Interviewer: What surface of the target does the binder cover?

Designer: Mostly strands and neighbouring loops of the ribonuclease E inhibitor RraB from a Chloroflexota bacterium, a patch mixing aromatic and charged side chains. The binder is a nanobody. All structures and binding outcomes here are computed, not measured.

Interviewer: The target sequence is: MRAEASSNAKALRRRGWIKRRCAIWPKPVGPLLPTEIINYLYVPDEARGRRAASELLEAGYRVEVRPAATRPSWLTLAKIDMVPRSDNITMIRQRFEALASQLGGEYDGWEAAVTN

The starting nanobody is: QVQLVESGGGLVQPGRSLRLSCAASGYIFSAGFAAWYRQAPGKQRELVASIRYSGGADYADSVKGRFTISRDNGKNTVYLQMNSLKPEDTAVYYCNVRDGEYWGQGTQVTVSS

Computed backbone of the complex, before any changes:
Amino acid sequence: MRAEASSNAKALRRRGWIKRRCAIWPKPVGPLLPTEIINYLYVPDEARGRRAASELLEAGYRVEVRPAATRPSWLTLAKIDMVPRSDNITMIRQRFEALASQLGGEYDGWEAAVTN
Amino acid sequence: QVQLVESGGGLVQPGRSLRLSCAASGYIFSAGFAAWYRQAPGKQRELVASIRYSGGADYADSVKGRFTISRDNGKNTVYLQMNSLKPEDTAVYYCNVRDGEYWGQGTQVTVSS
């Protein structure tokens, strides 16, 4: 008898709507290998950016805080190595959306390298 | 190494359309902020259009109603549809992602009779 996927994996798969709303896309053809996923969190000021950074560092992210180049706010740029599957991206999105809500900011998406 | 490549520029007559494309060099899958800027000779680079992760788009007043930014995640490409082109739209157009971290080389758009 095969082992079942965890309940978290099942819940994430039922969120098909998230793919359309978020415009998130793992390319369906590429290999599913861990890669660097880069996340963009914008917050109103440096102090909030550094508060986000502290939490993200504890969660295993590599984090940079800097003035945003594209808007009058601060960027907390957070990188983590993970397979860019839709369930992992949904979990990451939920973390960053919660941080954005707590800090009065905006999560403005992610990037990932395509690996062979 | 991440490189952005803009394409689709050229010489066109006023009133015509062009579609610009911005693609990463095949190593980045992007679902975040992207923007088009332009720079005419002797002028500062100006924001033309941007698109957010949420899908929300913003435009410079000079191009509203004529230009449309869009994203095709299946092709990992950002587009700028430019309709009703005017001589004032003549510029080098640049794609920008990752909060200004990566810029393309630019594509020339020339609108002239």

Numbering runs sequentially along each chain, without an antibody scheme. Where does the binder start out touching?

Designer: In its CDR1 loop, F33 rests against the target's T70. In CDR2, R52 pairs with the target's E106, and Y53 lies along target residues Y107 to G109. CDR3 reaches the target's Y40, Y42, R66 and E111. Each step is compared with the baseline, the best design so far.

Interviewer: The first step is R98F/D99E in CDR3. R98 lies against the target's Y40 and forms a salt bridge with E111, while D99 hydrogen-bonds to the target's Y42 and T70. Does this weaken or strengthen binding?

Designer: It greatly weakens predicted binding, and no reliable pose emerges. Phenylalanine cannot form a salt bridge, and glutamate may overshoot aspartate's partners, but the effects can't be separated.

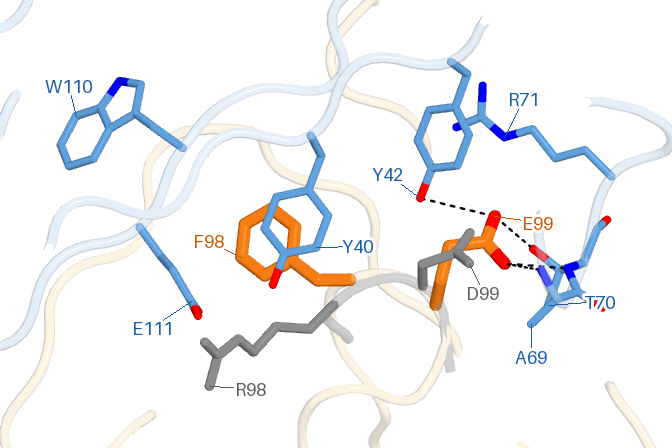
R98F/D99E near the target's Y40, Y42, T70 and E111, with old side chains gray, new ones orange and target residues blue. Only one of the repeated predictions is pictured each time, with dashes for its possible hydrogen bonds; the text follows the consensus of the predictions, so the two can differ.

Interviewer: Would R98Y alone, replacing that same partner of Y40 and E111, disrupt binding?

Designer: Yes, predicted binding is badly disrupted, with no trustworthy placement. Tyrosine offers a ring and a hydroxyl but no positive charge, which the target's E111 probably favors.

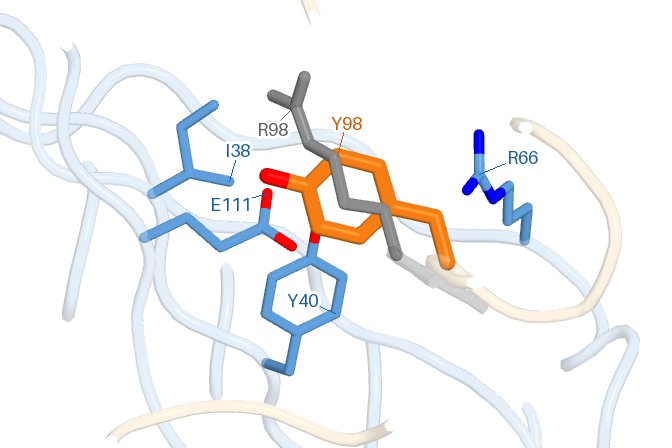
R98Y overlaid on the baseline pose, near the target's Y40 and E111.

Interviewer: A31Y/R98E changes that arginine and a CDR1 alanine with no consistent target contact. Is it an improvement?

Designer: No, a large predicted regression, again without a dependable pose. Glutamate would plausibly repel the target's E111, though the tyrosine may contribute too.

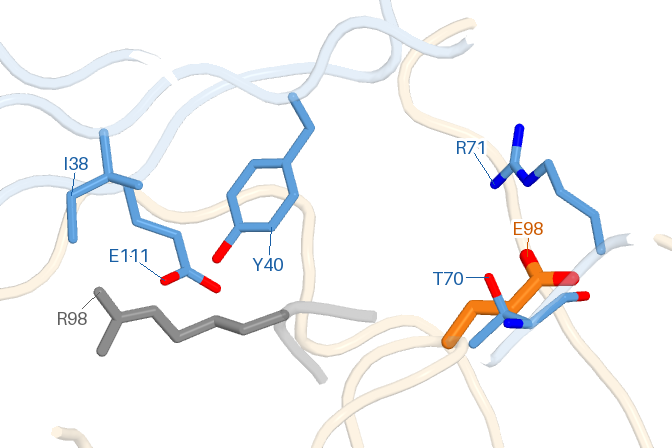
R98E overlaid on the baseline pose, near the target's Y40 and E111.

Interviewer: F33R replaces the CDR1 ring resting against the target's T70. Is binding preserved?

Designer: Preserved and improved, the prediction says. R33 forms a salt bridge with the target's E106 and a hydrogen bond to D108 involving backbone. It also lies against the target's R71, a like charge, while the binder's R52 no longer sits close to that residue. Reaching the acidic strand likely outweighs the repulsion, and Y53's lost packing against Y107 and D108. F33R joins the baseline.

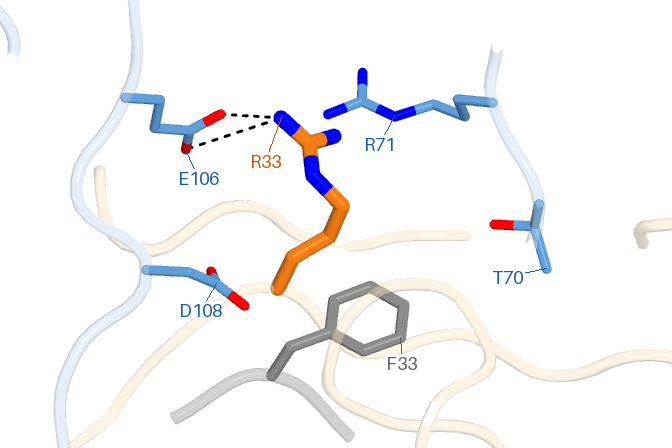
F33R beside the target's T70, R71, E106 and D108.

Interviewer: Next is G26S/Y102F. In this baseline, CDR1's G26 bonds backbone to backbone with the target's V114, and CDR3's Y102 hydrogen-bonds to the target's Y40 and E111. Does the variant bind more tightly?

Designer: No, predicted binding is much weaker. S26 only grazes V114, and F102 keeps no consistent contact. Losing tyrosine's hydroxyl could explain it, as could losing glycine's backbone freedom.

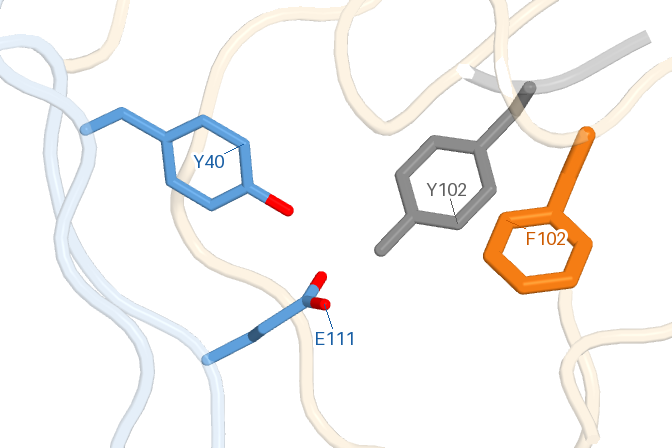
Y102F beside the target's Y40 and E111.

Interviewer: The binder's Y53 now touches and hydrogen-bonds to R93, on a target helix. After Y53S, does it attach better?

Designer: No, it is predicted to attach far less well. S53 bonds to the target's D108 instead, the pose shifts, and CDR1 loses packing against the target's W110, A112 and A113. Serine may be too short to reach the helix and steady the binder.

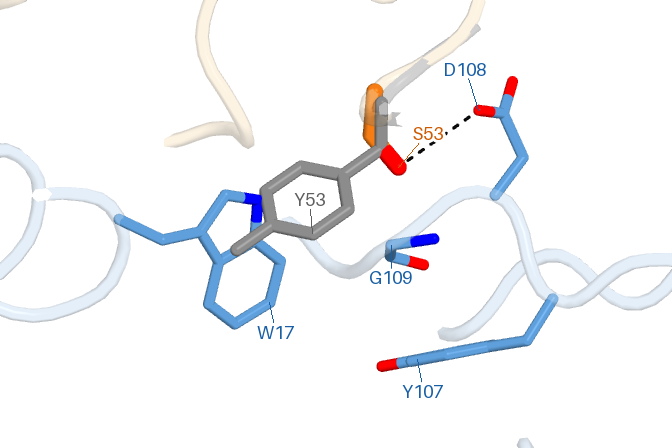
Y53S near the target's Y107, D108 and G109, with the old binder overlaid on the new pose.

Interviewer: In S30G/D99L, CDR1's S30 touches the target's W110 and bonds to its backbone. D99 now pairs with the target's R71 and bonds to T70. Does binding weaken or strengthen?

Designer: It weakens sharply in the prediction, leaving the placement uncertain. Leucine cannot pair with R71, and glycine lacks serine's hydroxyl. Either loss might be responsible.

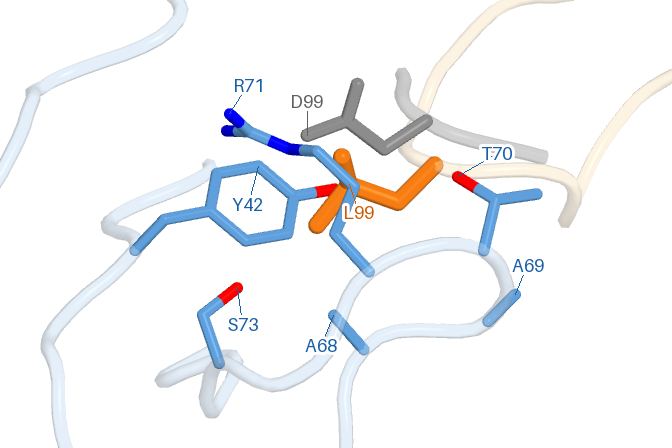
D99L overlaid on the baseline pose, near the target's Y42, T70 and R71.

Interviewer: Would S30F alone, at that contact with W110, disrupt binding?

Designer: Yes, predicted binding is worse. F30 lies against the target's E111, its bonds to W110 are gone, and the binder's F29 moves onto W110 as the pose shifts. The bulky ring seems to push CDR1 out of register with the strand.

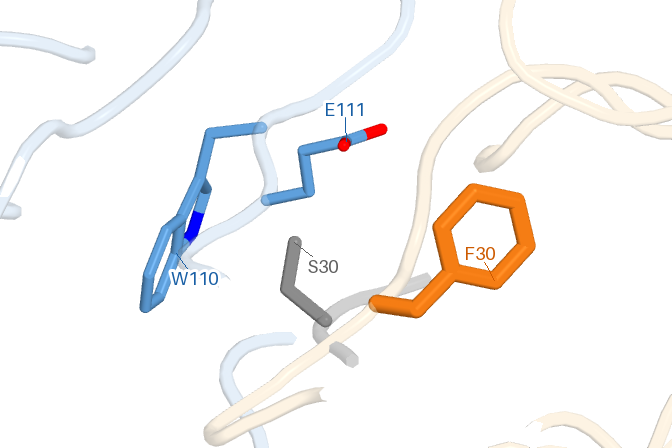
S30F beside the target's W110 and E111, with the old binder overlaid on the new pose.

Interviewer: Now I28V/R98G. CDR1's I28 touches the target's W110 and pairs with the backbone of A112. R98 here forms salt bridges with both D108 and E111. Is this an improvement?

Designer: No, a large predicted regression, with no settled pose. Removing the arginine is the likelier cause, given R98Y, but valine's effect isn't isolated.

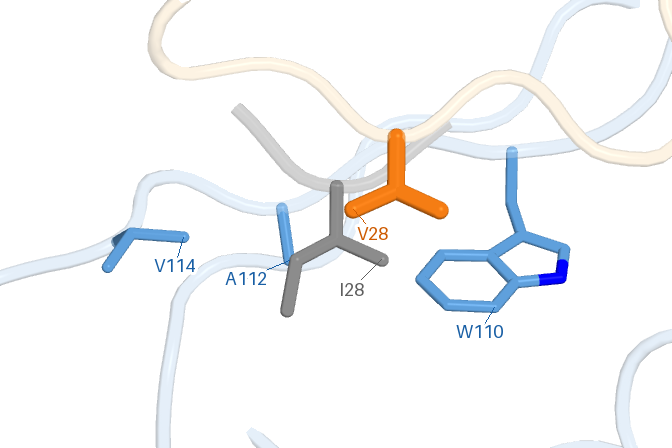
I28V overlaid on the baseline pose, near the target's W110, A112 and V114.

Interviewer: R98S/G100N changes that arginine and a CDR3 glycine that just brushes the target's A69 and T70. Is binding preserved?

Designer: No, predicted binding is greatly reduced, and the binder can't be placed reliably. Serine has neither arginine's reach nor its charge, and asparagine might also crowd the target's loop.

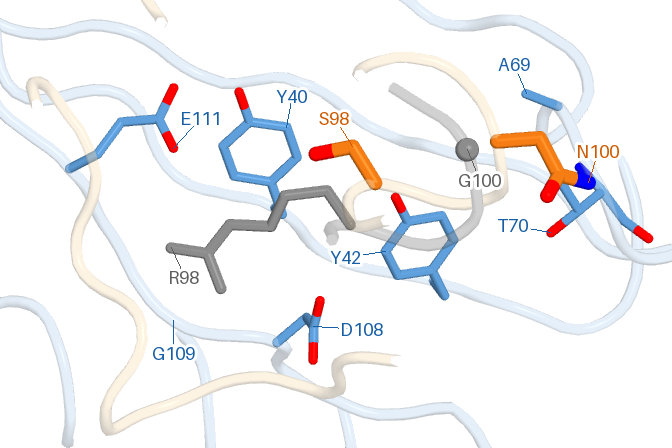
R98S/G100N overlaid on the baseline pose, near the target's A69, T70, D108 and E111.

Interviewer: Y53R/S54N changes the tyrosine at the target's R93 and a CDR2 neighbour with no lasting contact. Does it bind more tightly?

Designer: Yes, it is predicted to bind much more tightly. R53 forms a salt bridge with E97 on the target's helix, bonds to the backbone of Y107, and lies along Y107 and D108. The binder's Y102 also gains packing against Y40. N54 makes no lasting contact either, so arginine spanning helix and strand is the plausible reason, though it is never tried alone. Both edits enter the baseline.

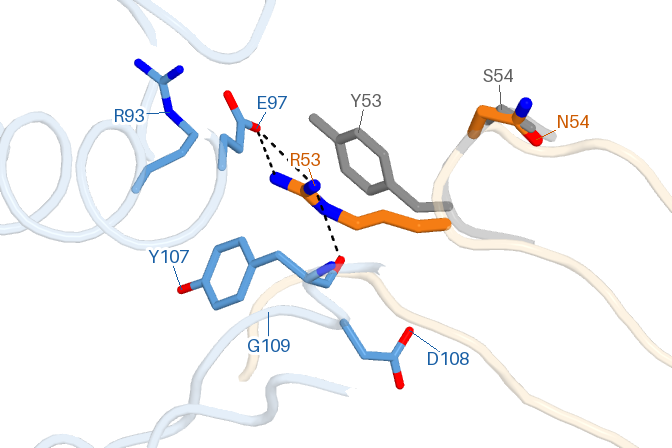
Y53R/S54N near the target's R93, E97, Y107 and D108, with the old binder overlaid on the new pose.

Interviewer: CDR1's F29 rests against the target's E111. After F29A, does the binder attach better?

Designer: No, far less well, as modelled. The pose shifts, A29 only skims the target's I24 and W25, and the binder's R53, R98 and E101 each lose some packing. The ring may brace the loop and so position distant contacts.

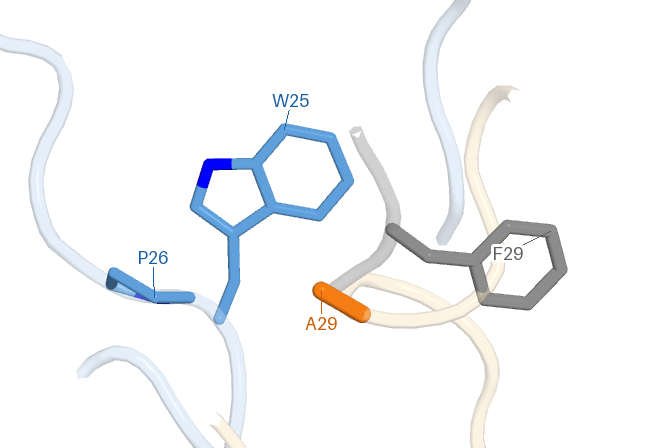
F29A near the target's W25 and P26, with the old binder overlaid on the new pose.

Interviewer: F29A/E101D removes that ring and shortens a CDR3 glutamate that pairs with the target's R66 and touches L75. Does binding weaken or strengthen?

Designer: Predicted binding weakens greatly. A29 still touches E111 and D101 keeps the R66 salt bridge, but the L75 contact goes, and the shifted pose separates the binder's R53 from E97. F29A alone is already costly, so aspartate's share is unclear.

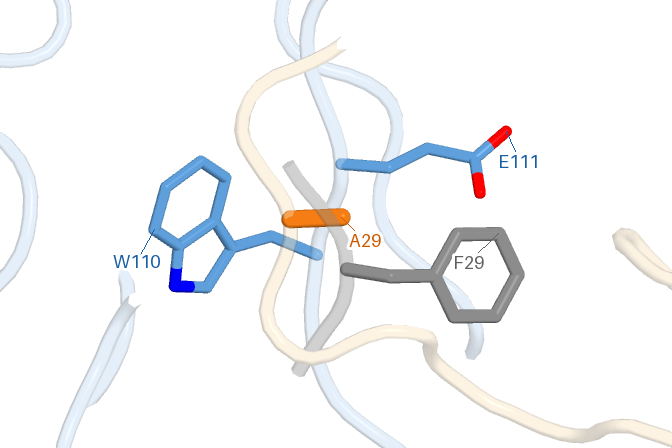
F29A beside the target's W110 and E111.

Interviewer: Would F29A/R53S, replacing the ring at E111 and the arginine paired with E97, disrupt binding?

Designer: Yes, severely, in the prediction. The binder adopts a different pose, with A29 lacking a consistent contact and S53 touching the target's G109 and bonding to the backbone of D108. Losing both the ring and the link to the helix probably frees it to move.

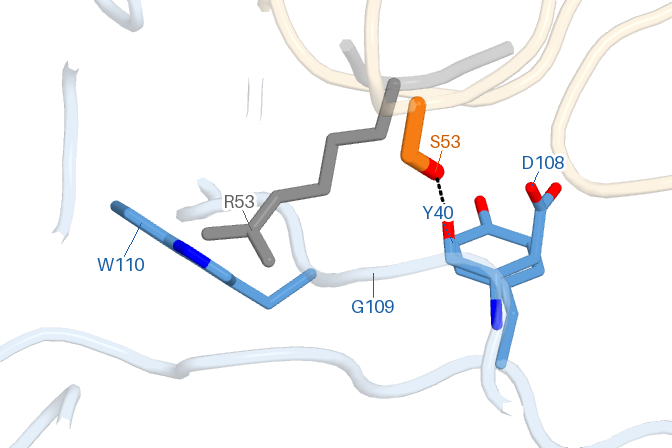
R53S near the target's D108, G109 and W110, with the old binder overlaid on the new pose.

Interviewer: S30F/E101D changes the serine at W110 and the glutamate at R66 and L75. Is it an improvement?

Designer: No, a large predicted regression. The pose shifts and F30 again lands against E111. D101 keeps R66 but leaves L75 and sits near the target's E64, a like charge. That repulsion may add to the disturbance in CDR1.

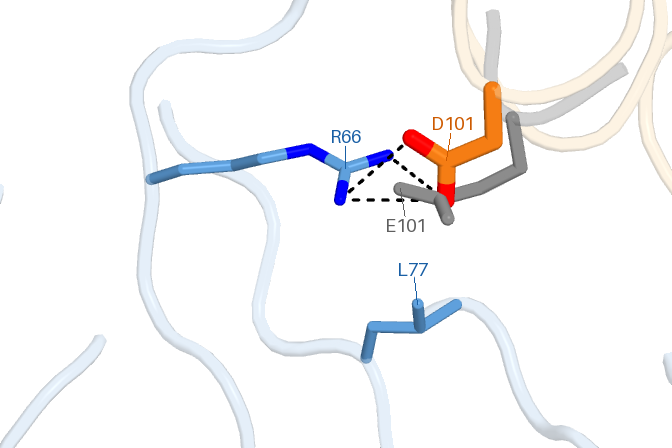
E101D near the target's R66 and L77, with the old binder overlaid on the new pose.

Interviewer: R53S/E101D shortens the partners of the target's E97 and R66. Is binding preserved?

Designer: No, predicted binding is much reduced, and the pose is different. S53 hydrogen-bonds to D108 and D101 still pairs with R66, but the contacts with E97 and L75 are gone. Short side chains apparently find nearby partners without holding the baseline arrangement.

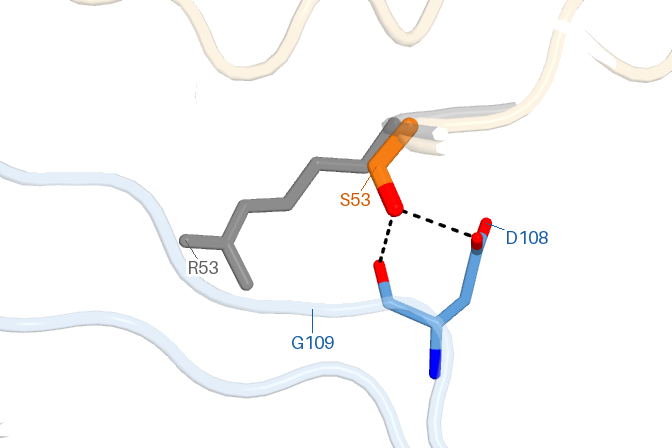
R53S beside the target's D108 and G109, with the old binder overlaid on the new pose.

Interviewer: F29A/S30F moves the ring one place along, changing the residues that touch the target's E111 and W110. Does it bind more tightly?

Designer: No, predicted binding is far weaker. In a shifted pose, F30 takes over E111, while A29 touches W110 and pairs with the backbone of A112, as the binder's I28 does in the baseline. The loop appears to slip by a residue, and restoring a ring at E111 doesn't compensate.

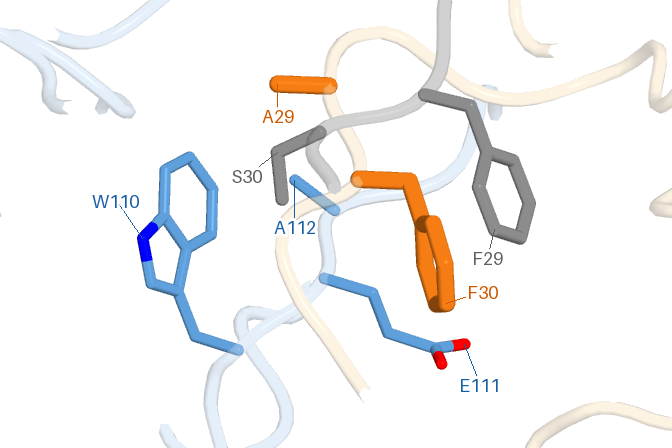
F29A/S30F near the target's W110, E111 and A112, with the old binder overlaid on the new pose.

Interviewer: Which design comes out best?

Designer: The one carrying F33R/Y53R/S54N. It is predicted to bind far better than the start, with moderate confidence in its interface.

Its sequence is: QVQLVESGGGLVQPGRSLRLSCAASGYIFSAGRAAWYRQAPGKQRELVASIRRNGGADYADSVKGRFTISRDNGKNTVYLQMNSLKPEDTAVYYCNVRDGEYWGQGTQVTVSS

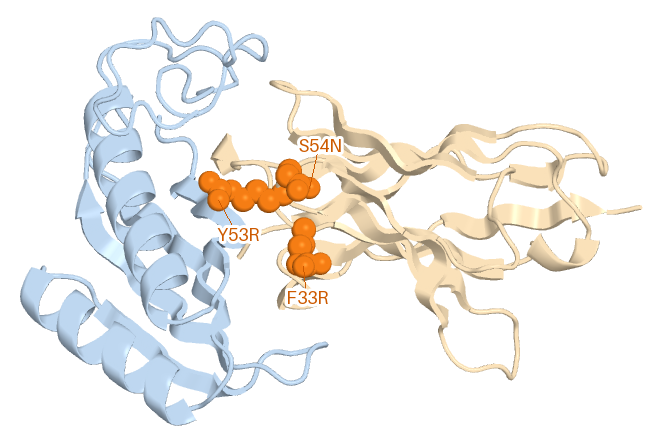
The whole final complex, with the target pale blue, the binder pale orange and side chains that differ from the start as orange spheres.

Interviewer: What does this target want from a binder?

Designer: The predictions favor long, positive side chains facing its acidic residues: the binder's R33 at E106, R53 at E97, and R98 at D108 and E111. Every variant replacing R98 fares far worse.

They also favor CDR1 running along the target's W110 to V114 with backbone hydrogen bonds, keeping a ring at binder position 29 and a small serine at 30. The binder's acidic D99 and E101 meet the target's R71 and R66, and its Y102 bonds to Y40 and E111, although those positions only change alongside others, so their importance is less certain.

The predictions argue against losing the charge at binder position 98, shortening 53 to serine, stripping the ring from 29 or putting one at 30. New local contacts don't make up for such edits when the rest of the binder slides out of place.